Edits to a minibinder against Streptomyces ESAT-6

The target was the type VII secretion system (Wss) protein ESAT-6 from Streptomyces.

Target sequence: MAGKQKLEDAAVVKLQNDMYTKYDGIRSRVHSLQQVIDGLEGQWQGIGRAAFDKKQYEINESLQNIGKILGDVIEAMTKTRHIKDSKEDDVRASVNRIDVHDGAPTVSPFSSY

Starting binder sequence: SRRERIRRLYRRVLRYATDKEKDDIAELYRLFAEIYAAAGENGEELFRDTRVFFRNLEERLKARRARERQ

Modelled complex:
């Protein structure tokens, strides 16, 4: 095994860990933000669903798409390597936790079973 | 450049962000740069989705600030 390959693998592991941590942290913060805003708007005005859904949907969808690209990048980095504990599955799971309709007044974050 | 355009949007979002949110938004900007360096063919899609994300996030945070001032 060439030392060049081993060094590249360590750099790839570090990069994917950093990218996953950033992505999932942002997903969590965006989710929390939308829950706060949804509570305020739902209580205040009974929500015009179409206008409300459009902006929240676009935030959720674009974050989901960024995560899908991140997963693809990590997959490409690790495809021909023996990367232990790849973050690709973690990124894909984080993407799947995004509900593009998150922020609708009737959707509860506590409905996860 | 596409990176500079995202940087300008990121700075606009920071205008309306709390101190805790600023750290997360800065991490997203750095994540964009890292993915962009590795994206190859997907760079244009990444730019478009990142632009949509930052633009809409700015609008949401701005609306939050307006409601909090009432």
């Amino acid at each position: 095994m060439a030392g060049k390959q081993k060094l590249e693998d360590a750099a790839v592991v570090k990069l994917q860990n950093d990218m996953y941590t950033k992505y999932d942290g942002i997903r969590s913060r965006v989710h929390s933000l939308q829950q706060v805003i949804d509570g305020l708007e739902g209580q205040w005005q009974g929500i015009g669903r179409a206008a409300f859904d459009k902006k929240q949907y676009e935030i959720n969808e674009s974050l989901q798409n960024i995560g899908k690209i991140l997963g693809d990048v990590i997959e490409a980095m690790t495809k021909t390597r023996h990367i232990k504990d790849s973050k690709e599955d973690d990124v894909r799971a984080s993407v799947n936790r995004i509900d593009v309709h998150d922020g609708a007044p009737t959707v509860s974050p506590f409905s996860s079973y | 450049s596409r990176r500079e355009r995202i940087r300008r949007l990121y700075r606009r979002v920071l205008r309306y962000a709390t101190d805790k949110e600023k750290d997360d938004i800065a991490e997203l900007y750095r994540l964009f740069a890292e993915i962009y360096a590795a994206a190859g063919e997907n760079g244009e899609e990444l730019f478009r989705d990142t632009r949509v994300f930052f633009r809409n996030l700015e609008e949401r945070l701005k609306a939050r600030r307006a409601r909090e001032r009432q």

All structures and binding outcomes here are predictions, with no experimental measurement behind them.

Mutant 1. L28M, in the binder's second helix, strengthened predicted binding. Leu28 had rested against the target's Ile26, and methionine kept that contact while also reaching Ile66. Its longer, unbranched chain probably suited the space between these hydrophobic residues. This mutant became the baseline, the best design so far, on which further edits were made.

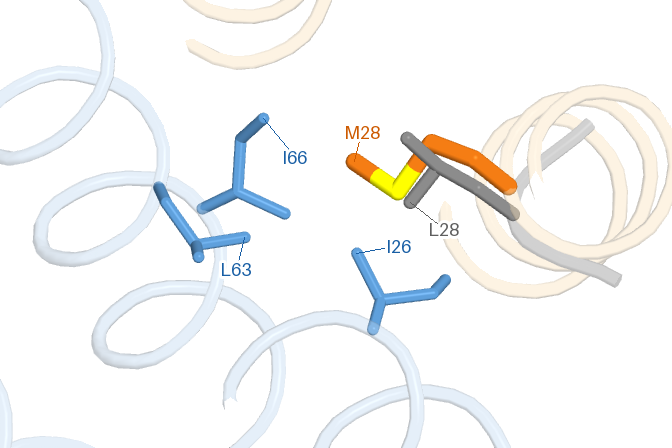
L28M beside target Ile26, Leu63 and Ile66, with the old side chain gray, the new one orange and target residues blue. Throughout, dashed lines are the polar contacts of just the one model drawn; a bond that most other predictions lack is treated as absent in the text.

Mutant 2. Introduced together into the second helix, E34M and A38Y were a predicted improvement. Glu34 had touched the target's Met19 and formed a salt bridge with Lys22; methionine lay against both and against Asp18, while the binder's Glu27 took over the salt bridge. Ala38 had only grazed target Val73, whereas tyrosine reached Leu15 and Met77. The pair apparently covered more nonpolar surface without leaving the lysine unpaired, although neither edit could be credited alone. Both joined the baseline.

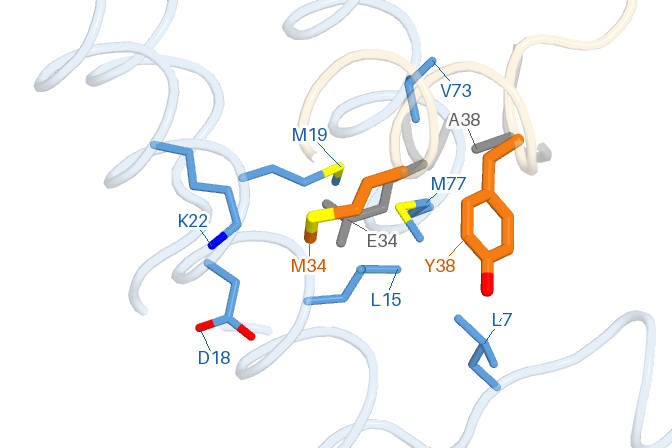
E34M and A38Y with target Leu15, Asp18, Met19, Lys22, Val73 and Met77.

Mutant 3. With I35V, computed binding held steady against the baseline. Valine, in the second helix, preserved isoleucine's contact with the target's Leu70 and also touched Met19. This hydrophobic site seemed to accept a slightly smaller aliphatic group without rewarding it, and Ile35 stayed.

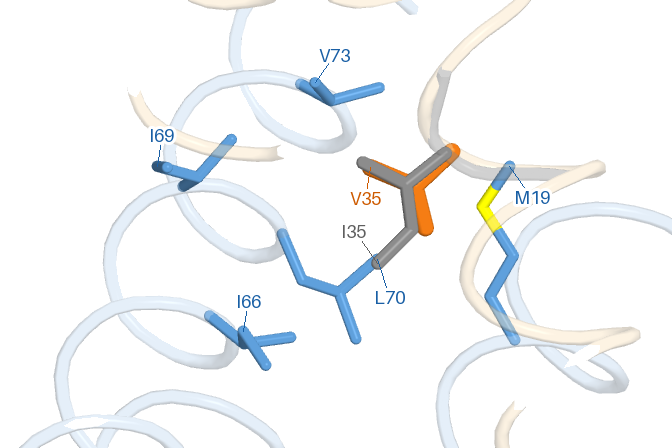
I35V with target Met19, Ile66, Ile69, Leu70 and Val73.

Mutant 4. After E59D, in the third helix, the binder was expected to bind much as before. Glu59 had lain against the target's Lys55, and the shorter aspartate added a salt bridge to it. An exposed ion pair competes with water, which may explain why it brought no advantage. The edit was not kept.

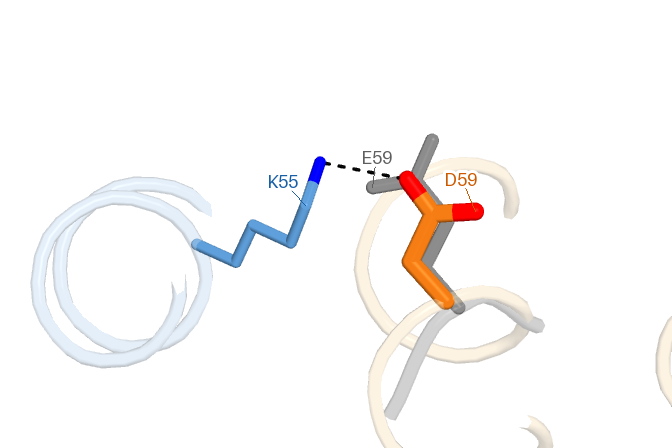
E59D beside target Lys55.

Mutant 5. R5E, M28L, M34E and Y38A together greatly weakened predicted binding. The last three restored the starting residues: position 28 lost the target's Leu63 and Ile66, position 34 traded its packing on Asp18, Met19 and Lys22 for the Lys22 salt bridge, and position 38 withdrew from Leu15 and Met77. Position 5, in the first helix, had no lasting target contact with either charge. Lost hydrophobic coverage was the likeliest cause, though an effect of the charge reversal could not be excluded. The baseline stood.

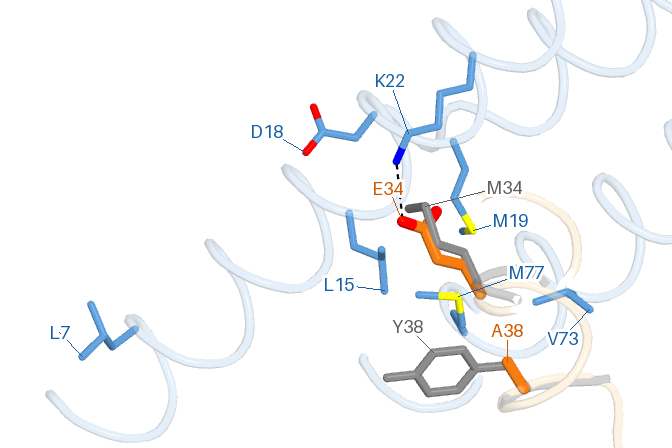
M34E and Y38A with target Leu15, Asp18, Met19, Lys22, Val73 and Met77.

Mutant 6. Introduced into the third helix, R64Y was a neutral change for predicted binding. Arg64 had only brushed the target's Leu33 and Ile37, while tyrosine settled against Ile37 and Leu40. Meanwhile the binder's Met28 lost contact with target Ile66, perhaps offsetting the added packing. Arg64 was retained.

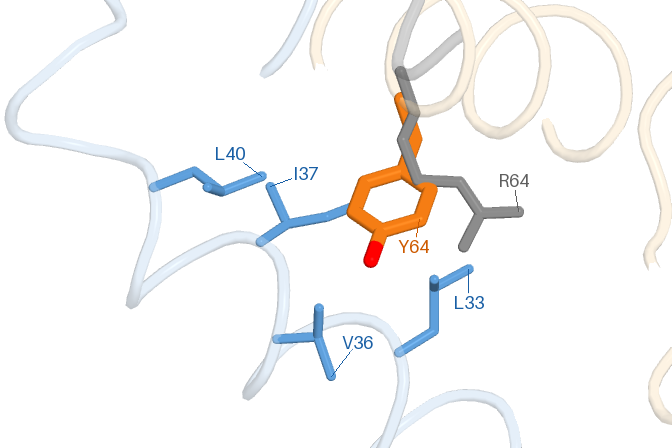
R64Y with target Leu33, Val36, Ile37 and Leu40.

Mutant 7. With M34F, I35R, Y38W and E59L, computed binding deteriorated sharply. No reliable complex emerged, so the new contacts were unknown. The first three edits fell where the second helix had met the target's Met19, Leu70 and Leu15, and the fourth lay beside Lys55. A charge facing Leu70, flanked by enlarged aromatic residues, could have disrupted that hydrophobic patch, but no single edit could be blamed. None was kept.

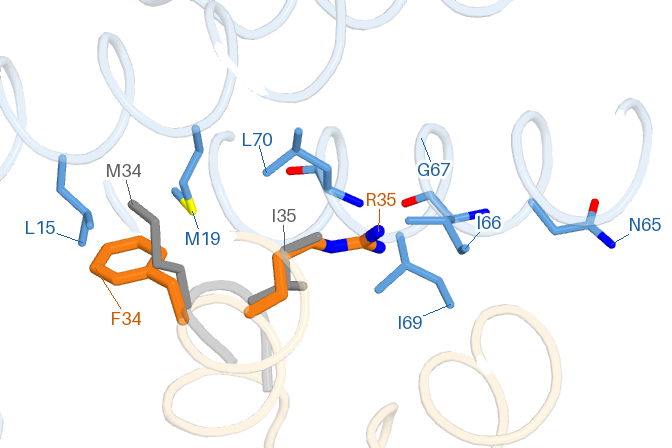
I35R and M34F, laid onto the baseline's pose, with target Leu15, Met19, Ile66, Ile69 and Leu70.

Mutant 8. After D24P, I35V, E45F and R67Q, the binder was expected to bind far more loosely. Its placement on the target became uncertain. The edits removed the charges that had paired Asp24 with target Arg29 and Arg67 with target Glu41, and put a ring where Glu45 had met Ile69. Proline may also have distorted the second helix. Since I35V alone had been neutral, suspicion fell on the other edits, and all were discarded.

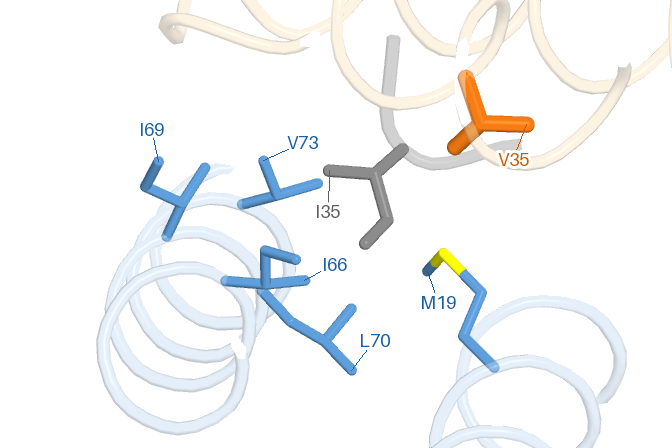
I35V, laid onto the baseline's pose, with target Met19, Ile66, Ile69, Leu70 and Val73.

Mutant 9. E27M, L31E, Y38R and R60E greatly weakened predicted binding. The model again offered no dependable arrangement. In the second helix, Glu27 had paired with the target's Lys22, Leu31 had nestled among Met19, Lys22, Tyr23 and Ile26, and Tyr38 had covered Leu15 and Met77. In the third, Arg60 had lain along Ile37, Phe52 and Ile59 and hydrogen-bonded to Gln56. Placing charges at the largely nonpolar sites of 31 and 38 was plausibly costly, though the effects could not be separated. The baseline was unchanged.

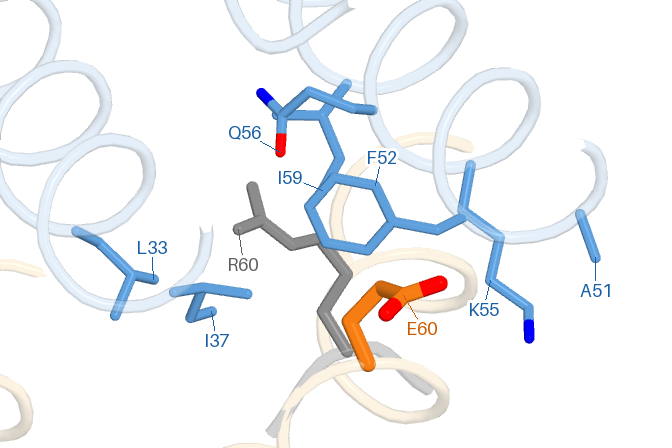
R60E, laid onto the baseline's pose, with target Leu33, Ile37, Phe52, Lys55, Gln56 and Ile59.

Mutant 10. Introduced into the third helix, E45V and N56F were a major setback for predicted binding. Valine touched the target's Ile69, as glutamate had. Phenylalanine kept asparagine's contacts with Lys55 and Ile59 and added Gln56, but could not hydrogen-bond to Glu58. A bulky ring may have suited these mostly polar neighbours poorly, and valine favors helices less than glutamate does. Neither explanation was isolated, and both edits were dropped.

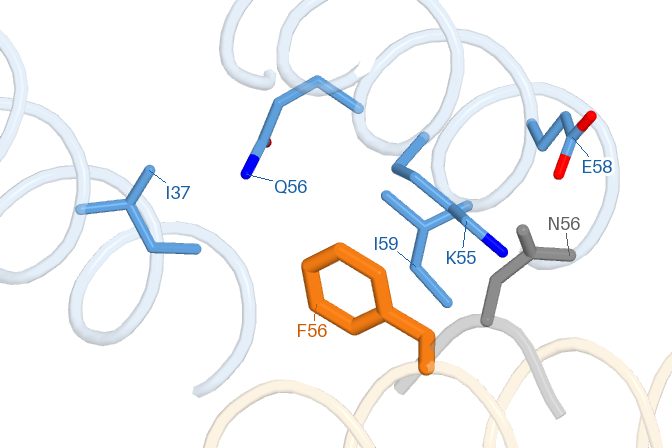
N56F with target Ile37, Lys55, Gln56, Glu58 and Ile59.

Mutant 11. With D24Q, F53M, N56E and L61R, computed binding fell far below the baseline. No binding geometry could be trusted. Asp24 had paired with the target's Arg29, while in the third helix Phe53 had sat among Val30, Ile59 and Leu63, Asn56 had hydrogen-bonded to Glu58, and Leu61 had touched Leu33. Losing the ring and the salt bridge, setting acid beside acid, or bringing a charge against leucine could each have contributed. None was carried forward.

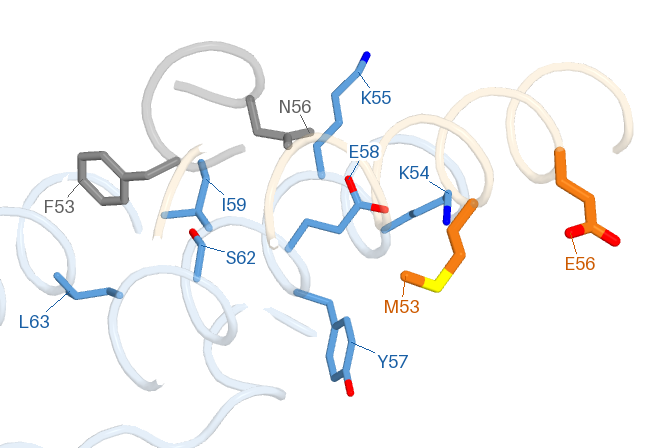
F53M and N56E, laid onto the baseline's pose, with target Lys55, Glu58, Ile59, Ser62 and Leu63.

Mutant 12. After D49S, in the third helix, the binder was expected to bind about as well as before. Aspartate had hydrogen-bonded to the target's Asn65 and touched Ile66, whereas serine kept only the Ile66 contact. The hydrogen bond thus appeared dispensable, but with nothing gained, Asp49 remained.

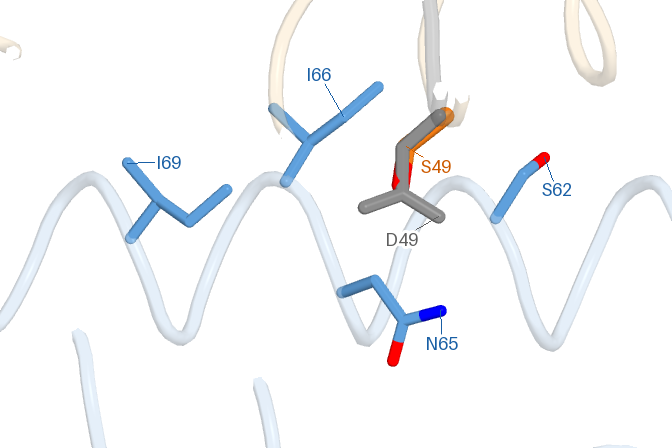
D49S with target Ser62, Asn65, Ile66 and Ile69.

Mutant 13. E59R left predicted binding essentially as it was. Arginine lay against the target's Lys55 as glutamate had, despite the reversed charge. Together with E59D, this suggested that charge mattered little here, perhaps because flexible surface side chains can point their tips into water. Glu59 stayed.

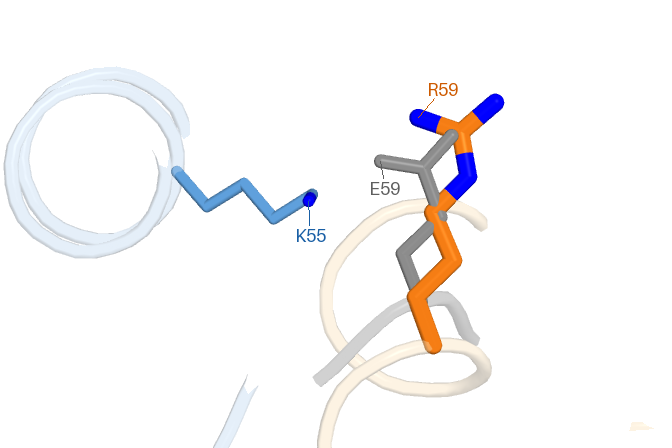
E59R beside target Lys55.

Mutant 14. Introduced into the third helix, D49T and T50M were a setback for predicted binding. Thr49 touched the target's Ser62, Asn65 and Ile66 but lacked the Asn65 hydrogen bond, and Met50 pressed on Ile66, which Thr50 had scarcely reached. The binder's Leu46 and Val52 lost their contacts with target Ile66 and Ser62, respectively. Because D49S had shed the same hydrogen bond harmlessly, crowding around Ile66 seemed the likelier cause. The pair was set aside.

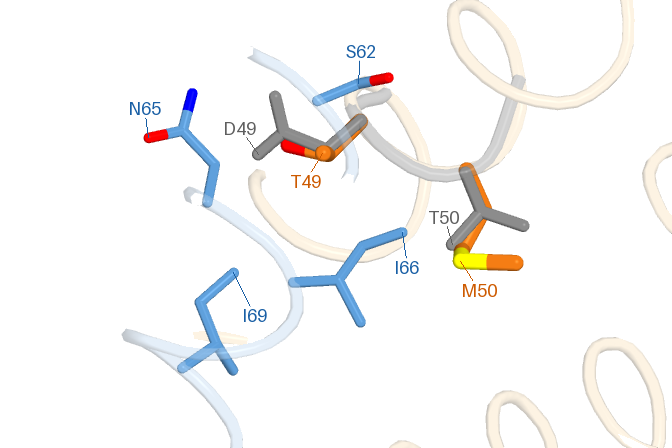
D49T and T50M with target Ser62, Asn65, Ile66 and Ile69.

Mutant 15. With I35W, computed binding deteriorated greatly. Tryptophan kept isoleucine's contact with the target's Leu70 and added Tyr23 and Ile66. However, the binder's Met28 lost target Ile66, Met34 lost Asp18, and Asp49 lost its hydrogen bond to Asn65. The large ring probably displaced its neighbours at a site that had accommodated isoleucine and valine. It was not adopted.

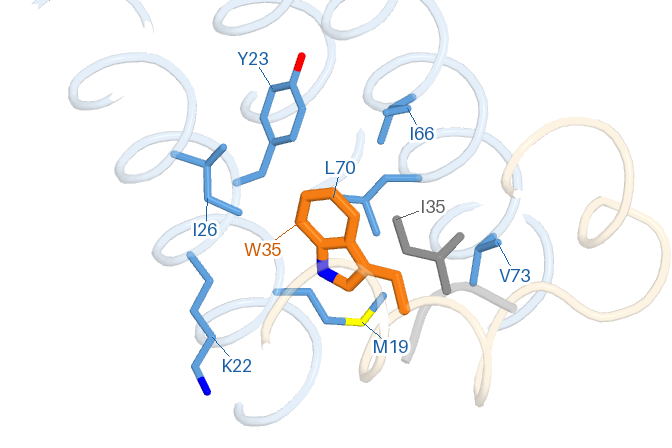
I35W with target Met19, Lys22, Tyr23, Ile26, Ile66, Leu70 and Val73.

Mutant 16. After K20D, I35L, A37P and R60T, the binder was expected to bind more tightly. In the second helix, Lys20 had made no lasting contact, whereas Asp20 formed a backbone hydrogen bond with the target's Arg29. Leu35 extended isoleucine's Leu70 contact to Met19 and Val73, and position 37 stayed clear of the target as either residue. In the third helix, Thr60 kept arginine's hydrogen bond to Gln56 but gave up its packing on Ile37, Phe52 and Ile59. A better aliphatic fit and more favorable charge near Arg29 were plausible reasons for the gain, though no edit was tested alone. All four were kept.

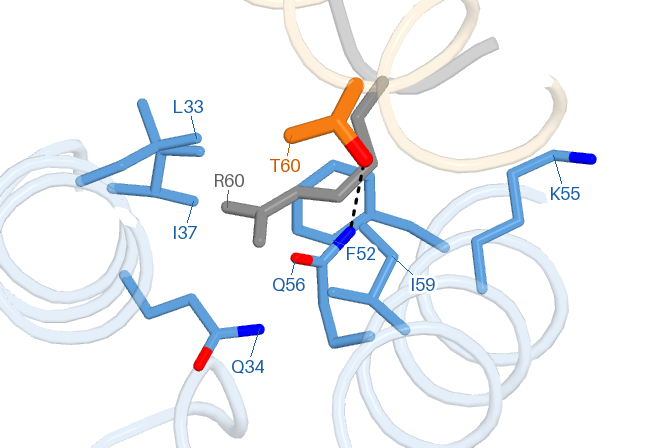
R60T with target Leu33, Ile37, Phe52, Lys55, Gln56 and Ile59.

Mutant 16 was the best design overall, with a confidently modelled interface and far better predicted binding than the starting binder. It carried K20D, L28M, E34M, I35L, A37P, A38Y and R60T.

Final binder sequence: SRRERIRRLYRRVLRYATDDEKDDIAEMYRLFAMLYPYAGENGEELFRDTRVFFRNLEETLKARRARERQ

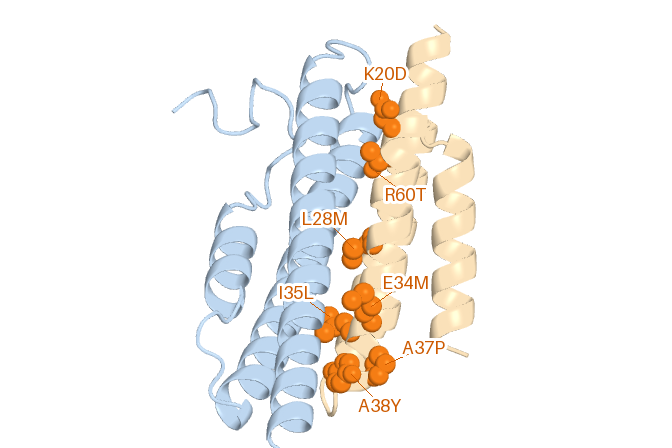
The final complex, with the target pale blue, the binder pale orange and side chains that differ from the start as orange spheres.

The predictions favored a continuous, well-fitted hydrophobic face on the binder's second and third helices. In the second, this meant flexible methionine at 28 against the target's Ile26, Leu63 and Ile66, leucine at 31 against Met19 and Tyr23, and a medium aliphatic residue at 35 against Leu70. Methionine at 34 and tyrosine at 38 together extended the face toward Leu15. In the third, Leu46, Phe53 and Leu61 covered target Ile66, Ile59 and Leu33, although their individual worth was not tested.

Around this face, the favored designs kept acids at binder positions 24 and 27 for the target's Arg29 and Lys22, and small polar residues at 56 and, finally, 60 for Glu58 and Gln56. Positions 49, 59 and 64 tolerated the single edits tried. The predictions argued most directly against tryptophan at 35 and, from combined edits only, against charges within the hydrophobic face, a ring at 56 and added bulk at 50.